Researcher: The target is a universal stress protein from Achromobacter: MSLYRRILIPIDGSQTAELGLDEAMRLAVCNGARIRLICVVGELPLSSRIGADCYSPKEVRMLSRELGVQVLRNAARRVRARCIPVDSALFEAGEQSFEERVAQEADAWGADLIVMGARGGGRL

The starting binder is this nanobody: DVQLQASGGGSVQAGGSLRLSCVASQNLSDFYIVGWYRQVPGSQRERVALIVGRLILYAGSVEGRFTISRDNAKNSIYLQMNNLKPEDSAVYYCRAQGGGDYWGQGTQVTVSS

The predicted pose of the binder on its target:
Amino acid sequence: MSLYRRILIPIDGSQTAELGLDEAMRLAVCNGARIRLICVVGELPLSSRIGADCYSPKEVRMLSRELGVQVLRNAARRVRARCIPVDSALFEAGEQSFEERVAQEADAWGADLIVMGARGGGRL
Amino acid sequence: DVQLQASGGGSVQAGGSLRLSCVASQNLSDFYIVGWYRQVPGSQRERVALIVGRLILYAGSVEGRFTISRDNAKNSIYLQMNNLKPEDSAVYYCRAQGGGDYWGQGTQVTVSS
Repeated sequence: MSLYRRILIPIDGSQTAELGLDEAMRLAVCNGARIRLICVVGELPLSSRIGADCYSPKEVRMLSRELGVQVLRNAARRVRARCIPVDSALFEAGEQSFEERVAQEADAWGADLIVMGARGGGRL
Repeated sequence: DVQLQASGGGSVQAGGSLRLSCVASQNLSDFYIVGWYRQVPGSQRERVALIVGRLILYAGSVEGRFTISRDNAKNSIYLQMNNLKPEDSAVYYCRAQGGGDYWGQGTQVTVSS
């Protein structure tokens, strides 16, 4: 019997989020679970540093979106290397809070565990 | 921690070319943002070129003359600088950003008239 079968992981490219991903992968192997990775653009720690370099708002959005794509791609590669079923989704920053977005995705996807790290602009 | 070793600077006449190299001590593929910056004494460091995934951005003053690239197999970041001008003279620093934020120690580029 496994306790968790569907693990949702918000990631942001921070060291804390990567440690959380490592723990989630350990649990997924033990439980035969699958992982869903999500990334909310605009909540990434690196995105605020991009803005501090005096880019235009349009450039900041483009760079932040591409950063989110790369963060998800790298994380998914690590999960697949452990032979764990994985999918991913990228969300734009909107009017919902980060916590509301994560809760909504957990419900819609049917997650039975959320693994989160406190990072950047996002606290869990 | 990650160490970045920048090299390839030197003195050239205006119109010349140089290729800067930056070698990372660890797997470069772990870094989502890589780039080159430069600094003239008394000024703040300025962005020269940046790679984020498929996006490449250049400072307007170097667009069309400089080309940034990365080679993850060699853990290296490059800056090809063509048609150099005296105003390109500076210390050039590579930077890699991911789980951490790391800078090279710099390499001097001097362009004479």

Which part of the target are we looking at?

Modeller: A mostly helical surface, where the nonpolar Ile50, Met62, Leu63, Leu67 and Val71 lie among the charged Arg49, Asp53, Glu59 and Glu66, with Tyr55 on a loop. Numbering runs sequentially along each chain, including the nanobody. Every structure and binding effect we discuss is computed, not measured.

Researcher: What do Val52Phe and Leu55Trp do in the binder's CDR2?

Modeller: They give a poorer predicted binder than the start. Neither design settles reliably on the target, so contacts cannot tell us why the larger aromatic pair fares worse.

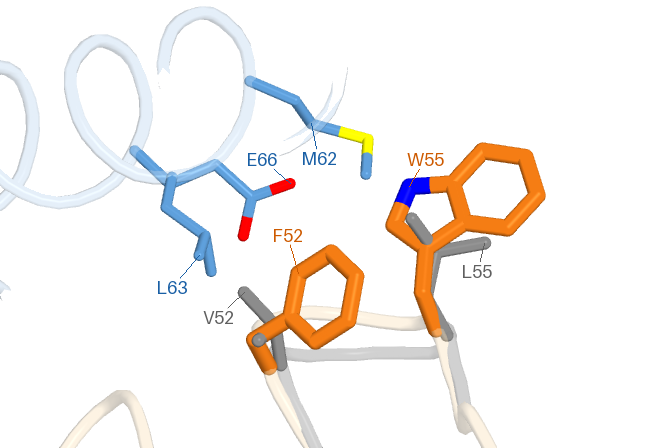
Val52Phe and Leu55Trp near target Met62, Leu63 and Glu66, with the old binder overlaid on the new pose, old side chains gray, new ones orange and target residues blue. In every panel, a dashed line is a polar contact in that particular model; only those that persist from model to model count as bonds in the text.

Researcher: What about Ile33Leu in CDR1, with Leu50Arg and Leu55Lys in CDR2?

Modeller: Predicted affinity is lower than for the start. Two nonpolar side chains become positively charged, but the binder's placement stays uncertain, leaving their partners unknown.

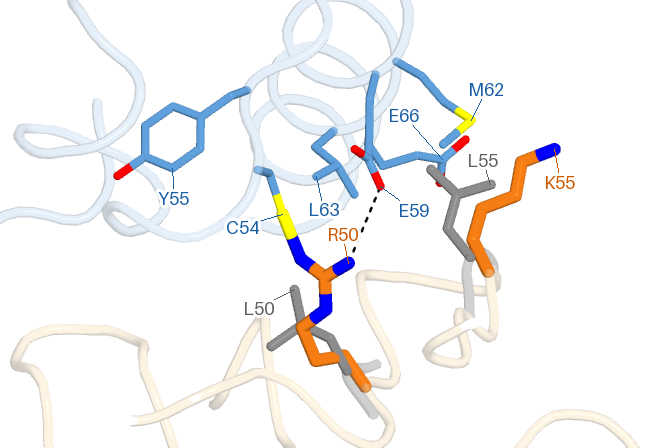
Leu50Arg and Leu55Lys with target Tyr55, Glu59, Met62, Leu63 and Glu66.

Researcher: And Gly53Phe with Arg54Gly in CDR2?

Modeller: The modelled interaction gets weaker. This moves a flexible glycine along the loop, adds a ring and removes a charge, again without a dependable pose to interpret.

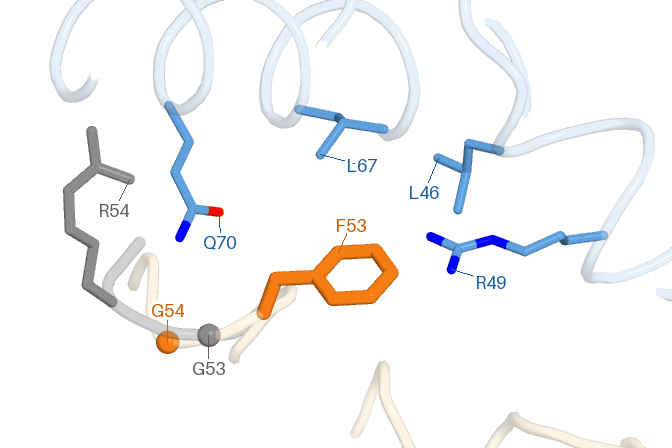
Gly53Phe and Arg54Gly near target Leu46, Arg49, Leu67 and Gln70, with the old binder overlaid on the new pose.

Researcher: How do Leu55Phe and Leu57Tyr in CDR2 fare alongside Gly99Lys in CDR3?

Modeller: Together they are predicted to destabilize the complex. The pose is too uncertain to implicate either the rings or the added charge. The starting design remains the current lead.

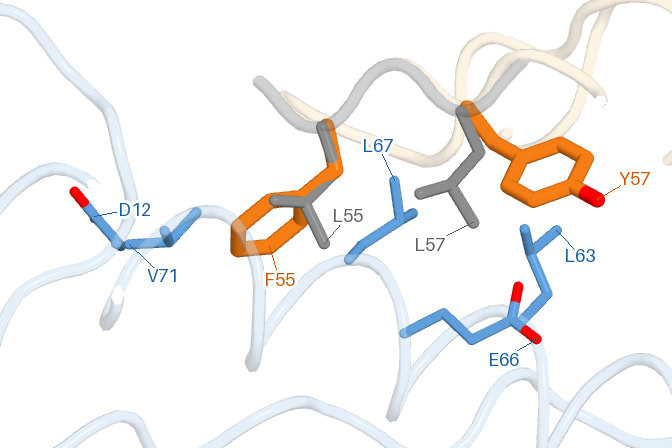
Leu55Phe and Leu57Tyr near target Leu63, Glu66, Leu67 and Val71, with the old binder overlaid on the new pose.

Researcher: What happens with Phe31Leu alone, in CDR1?

Modeller: This mutant is a far better predicted binder and becomes the current lead. The nanobody now adopts a credible pose, although its Leu31 makes no consistent contact with the target. The smaller side chain may help the loop settle, but direct contacts do not explain the gain.

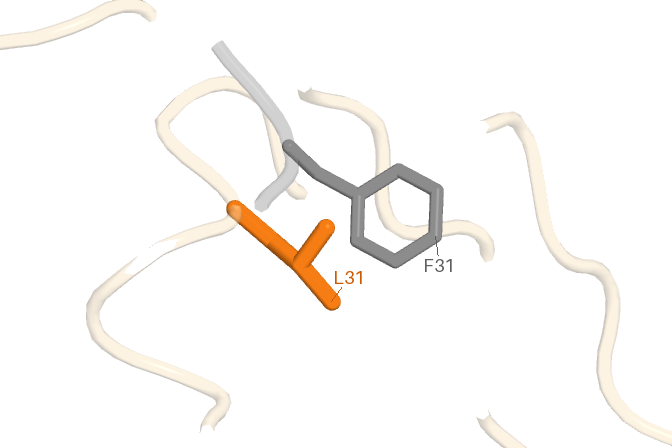
Phe31Leu, with no target residue close enough to draw.

Researcher: On that background, what about Val34Met in CDR1 and Arg54Ser in CDR2?

Modeller: Predicted affinity is higher, and both are carried forward. Binder Arg54 lies against target Glu66 and forms a salt bridge with it. Serine trades those contacts for a hydrogen bond while keeping the backbone one. Binder residue 34 has no regular target partner in either form.

The pose also moves. Binder Leu31 reaches target Gln70 and Val71, while binder Asp30 loses its salt bridge to target Arg77 and binder Tyr32 leaves target Arg49 and Leu67. Neither mutation can be credited alone.

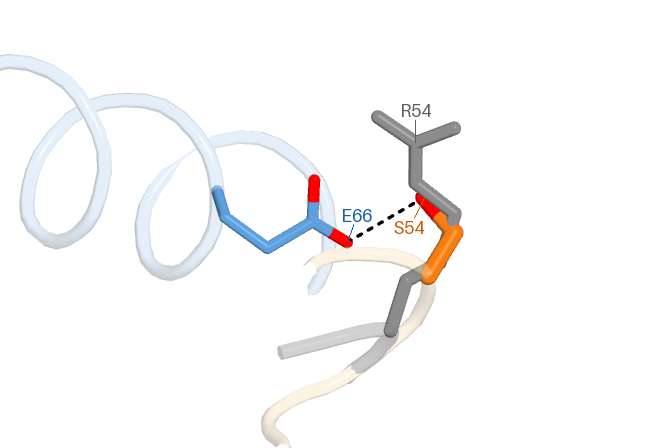
Arg54Ser beside target Glu66.

Researcher: What does Ala59Leu do in CDR2?

Modeller: Predicted affinity is essentially unchanged, so the current lead stays. Neither side chain engages the target consistently. Elsewhere, binder Ile33 loses contact with target Leu67, and binder Leu57 with target Leu63, at no evident cost.

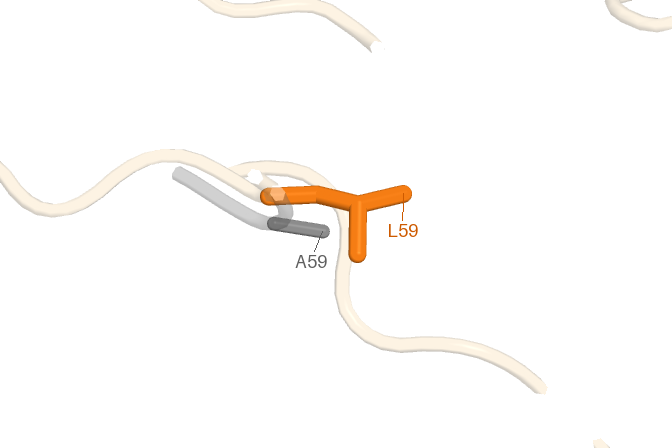
Ala59Leu, with no target residue close enough to draw.

Researcher: And Ile56Thr and Ala59Leu in CDR2, together with Gln97Tyr in CDR3?

Modeller: The modelled interaction gets stronger, and all three enter the current lead. Binder Gln97 hydrogen-bonds to target Asp53 and Tyr55, whereas tyrosine keeps a bond to Asp53 and rests against both it and target Arg49. Binder Leu59 now meets target Tyr55, as binder Leu50 leaves it. Binder residue 56 has no lasting contact before or after.

In the binder's framework, Tyr37 gains a hydrogen bond and close contact with target Asp53, and Arg47 gains a backbone hydrogen bond to target Tyr55. A closer fit around this patch plausibly explains the gain, which belongs to the combination.

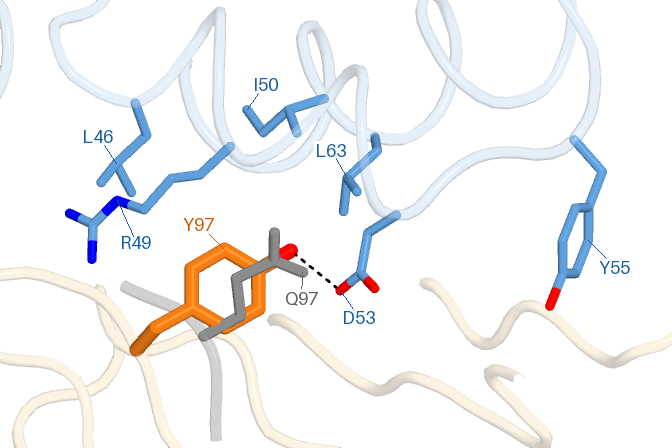
Gln97Tyr among target Leu46, Arg49, Ile50, Asp53, Tyr55 and Leu63.

Researcher: How does Asp30Thr in CDR1 compare?

Modeller: It is about an equal predicted binder and is not kept. The aspartate only grazes target Gln70 and Arg77, while threonine hydrogen-bonds to target Gln70 and Asn74. Those bonds may merely replace ones to water.

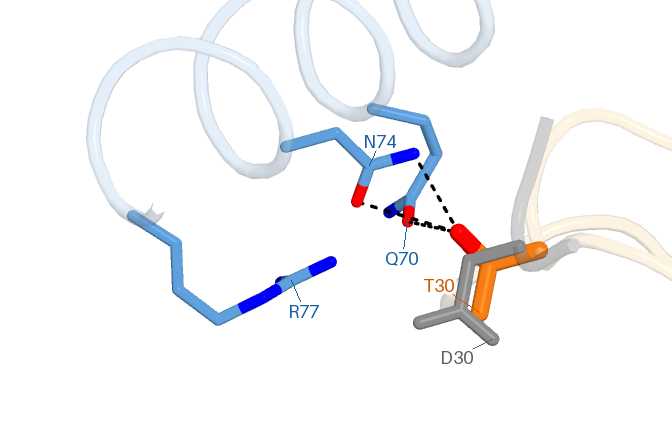
Asp30Thr near target Gln70, Asn74 and Arg77.

Researcher: What about Leu31Phe in CDR1?

Modeller: It is predicted to destabilize the complex greatly, so leucine stays. Binder Leu31 nestles against target Gln70 and Val71, but phenylalanine finds no stable contact. The pose shifts, binder Tyr32 takes over that patch, and binder Ser54 loses a hydrogen bond to target Glu66. This suggests that residue 31 influences how the whole nanobody sits.

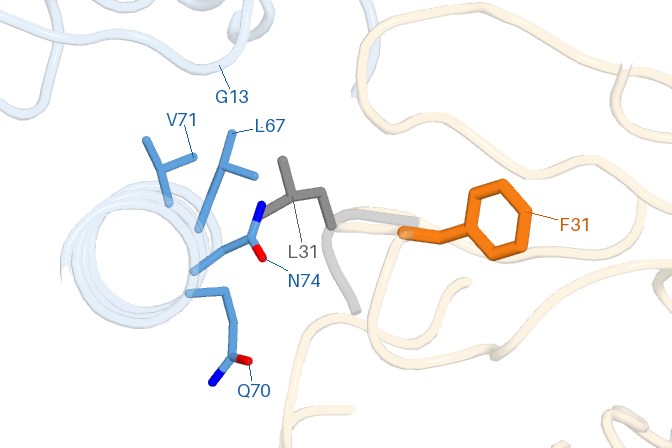
Leu31Phe with target Gly13, Leu67, Gln70, Val71 and Asn74.

Researcher: What comes of Ser54Glu and Leu59Ala in CDR2, plus Tyr97Gln in CDR3?

Modeller: That mutant is a poorer predicted binder than the current lead. Binder Glu54 keeps the backbone bond to target Glu66 and gains a salt bridge with target Arg73, but lacks serine's other hydrogen bond. Binder Ala59 no longer reaches target Tyr55, and binder Gln97 bonds to target Asp53 without the ring's packing. The new salt bridge apparently cannot offset the combined losses.

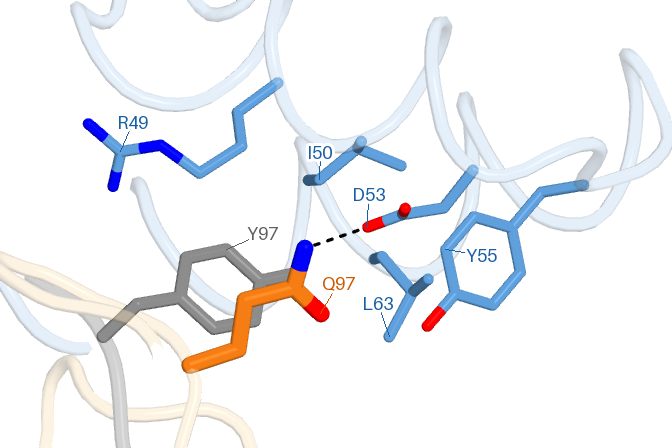
Tyr97Gln among target Arg49, Ile50, Asp53, Tyr55 and Leu63.

Researcher: And one mutation in each CDR: Leu31Phe, Val52Ala and Tyr97Gln?

Modeller: Predicted affinity is much lower, and none is kept. Binder Phe31 does retain contact with target Gln70 and Val71 here, so touching that patch is not sufficient. Binder Val52 sits against target Glu66, which alanine only brushes. Binder Gln97 hydrogen-bonds to target Asp53 and Tyr55 but gives up the ring contacts. Phe31 is very costly alone, so it probably contributes here too.

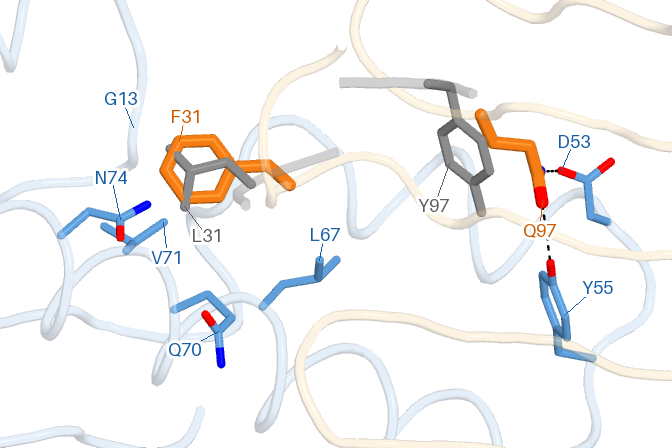
Leu31Phe and Tyr97Gln with target Asp53, Tyr55, Gln70 and Val71.

Researcher: What about Ile33Leu, Leu55Met and Tyr97Lys, also one per CDR?

Modeller: The modelled interaction gets far weaker, and the mutant can no longer be placed reliably. In the current lead, binder Ile33 touches target Ile50 and Leu63, binder Leu55 covers target Met62, Leu63 and Glu66, and binder Tyr97 lies against target Arg49 and Asp53. Altered nonpolar shapes or a positive charge near that arginine could be responsible, but their effects cannot be separated.

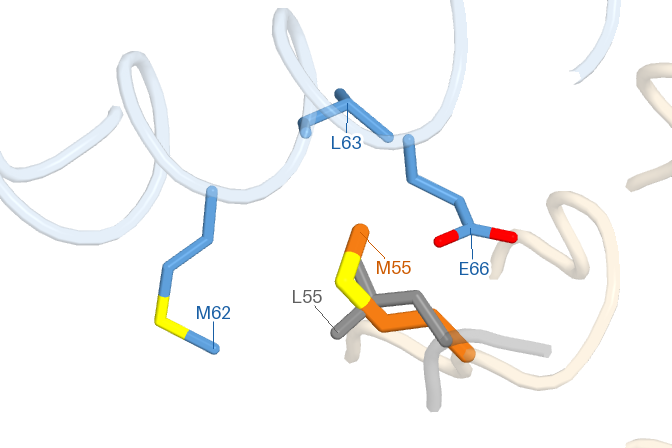
Leu55Met near target Met62, Leu63 and Glu66.

Researcher: How do Leu57Tyr and Leu59Tyr fare in CDR2?

Modeller: They make a much poorer predicted binder, so both leucines stay. Binder Leu57 touches target Glu59 and Met62, while tyrosine keeps only the methionine. Binder residue 59 leaves target Tyr55 to hydrogen-bond with target Glu59. Binder Tyr37 also loses target Asp53, and binder Arg47 its backbone bond to target Tyr55. The larger rings may displace the framework from that patch.

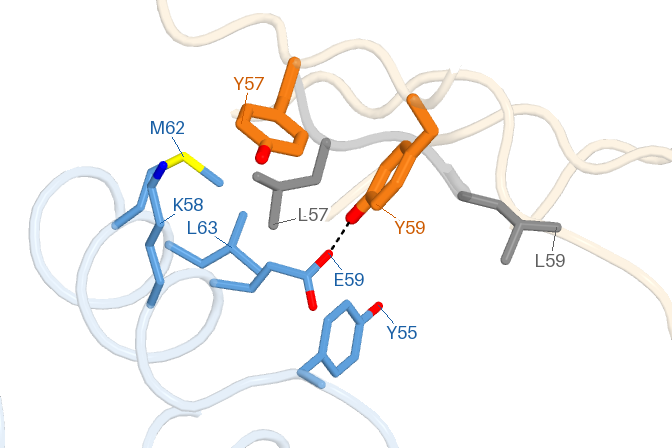
Leu57Tyr and Leu59Tyr with target Tyr55, Lys58, Glu59, Met62 and Leu63.

Researcher: What does Ser54Gly do in CDR2?

Modeller: Predicted affinity is far lower, and serine stays. Glycine preserves the backbone hydrogen bond to target Glu66 but has no hydroxyl to offer the carboxylate. The framework hydrogen bonds from binder Tyr37 to target Asp53 and binder Arg47 to target Tyr55 vanish too. The missing hydroxyl and glycine's flexibility may both loosen the fit.

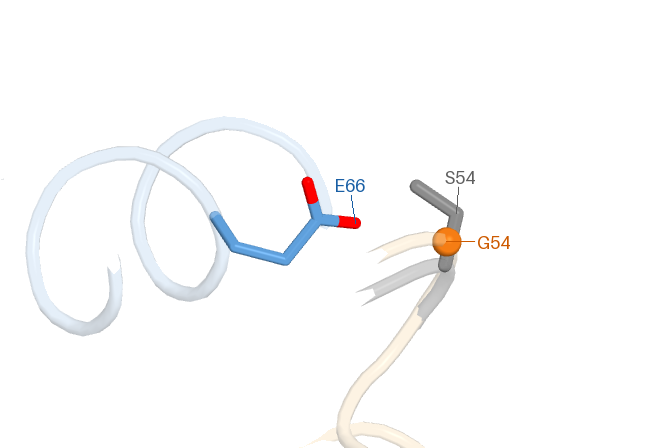
Ser54Gly beside target Glu66.

Researcher: And Asp30Asn with Met34Arg in CDR1?

Modeller: The pair is predicted to destabilize the complex severely. Binder Asn30 gains a backbone hydrogen bond to target Asn74, where aspartate only skims target Gln70 and Arg77. However, the pose changes: binder Leu31 loses target Gln70 and Val71, and binder Ile33 loses target Leu63. Neither methionine nor arginine at binder position 34 holds a target contact, so any effect there is probably indirect.

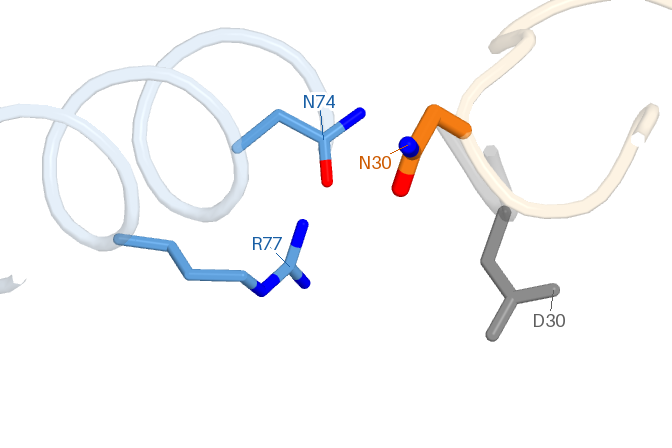
Asp30Asn near target Asn74 and Arg77, with the old binder overlaid on the new pose.

Researcher: Which design is best overall?

Modeller: The one carrying Phe31Leu, Val34Met, Arg54Ser, Ile56Thr, Ala59Leu and Gln97Tyr. It is a far better predicted binder than the start, with a confidently modelled interface.

Its sequence is: DVQLQASGGGSVQAGGSLRLSCVASQNLSDLYIMGWYRQVPGSQRERVALIVGSLTLYLGSVEGRFTISRDNAKNSIYLQMNNLKPEDSAVYYCRAYGGGDYWGQGTQVTVSS

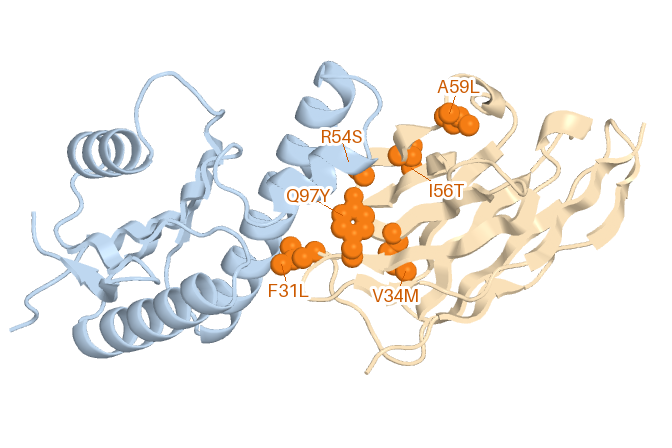
The whole final complex, with the target pale blue, the binder pale orange and side chains that differ from the start as orange spheres.

Researcher: So what does this target want from a binder?

Modeller: The predictions favor aliphatic side chains along the helical surface: binder Leu31 against target Gln70 and Val71, binder Ile33 against target Ile50 and Leu63, and binder Leu55 and Leu57 around target Met62. At target Glu66 they favor a small hydrogen-bond donor, binder Ser54, with binder Val52 alongside.

Around target Arg49 and Asp53, the favored design combines the ring and hydroxyl of binder Tyr97 with complementary charges. Binder Arg95 pairs with the aspartate and binder Asp101 with the arginine, though neither is varied here. The framework takes part too: binder Tyr37 bonds to target Asp53, while binder Arg47 pairs with target Glu59 and joins CDR2's Leu59 against target Tyr55.

Single mutations give the clearest warnings, against phenylalanine at binder position 31 and glycine at 54. Evidence against tyrosines at 57 and 59, or against replacing Tyr97, comes only from combinations. Overall, the predictions favor preserving the fit across the whole site over adding a hydrogen bond or salt bridge at its expense.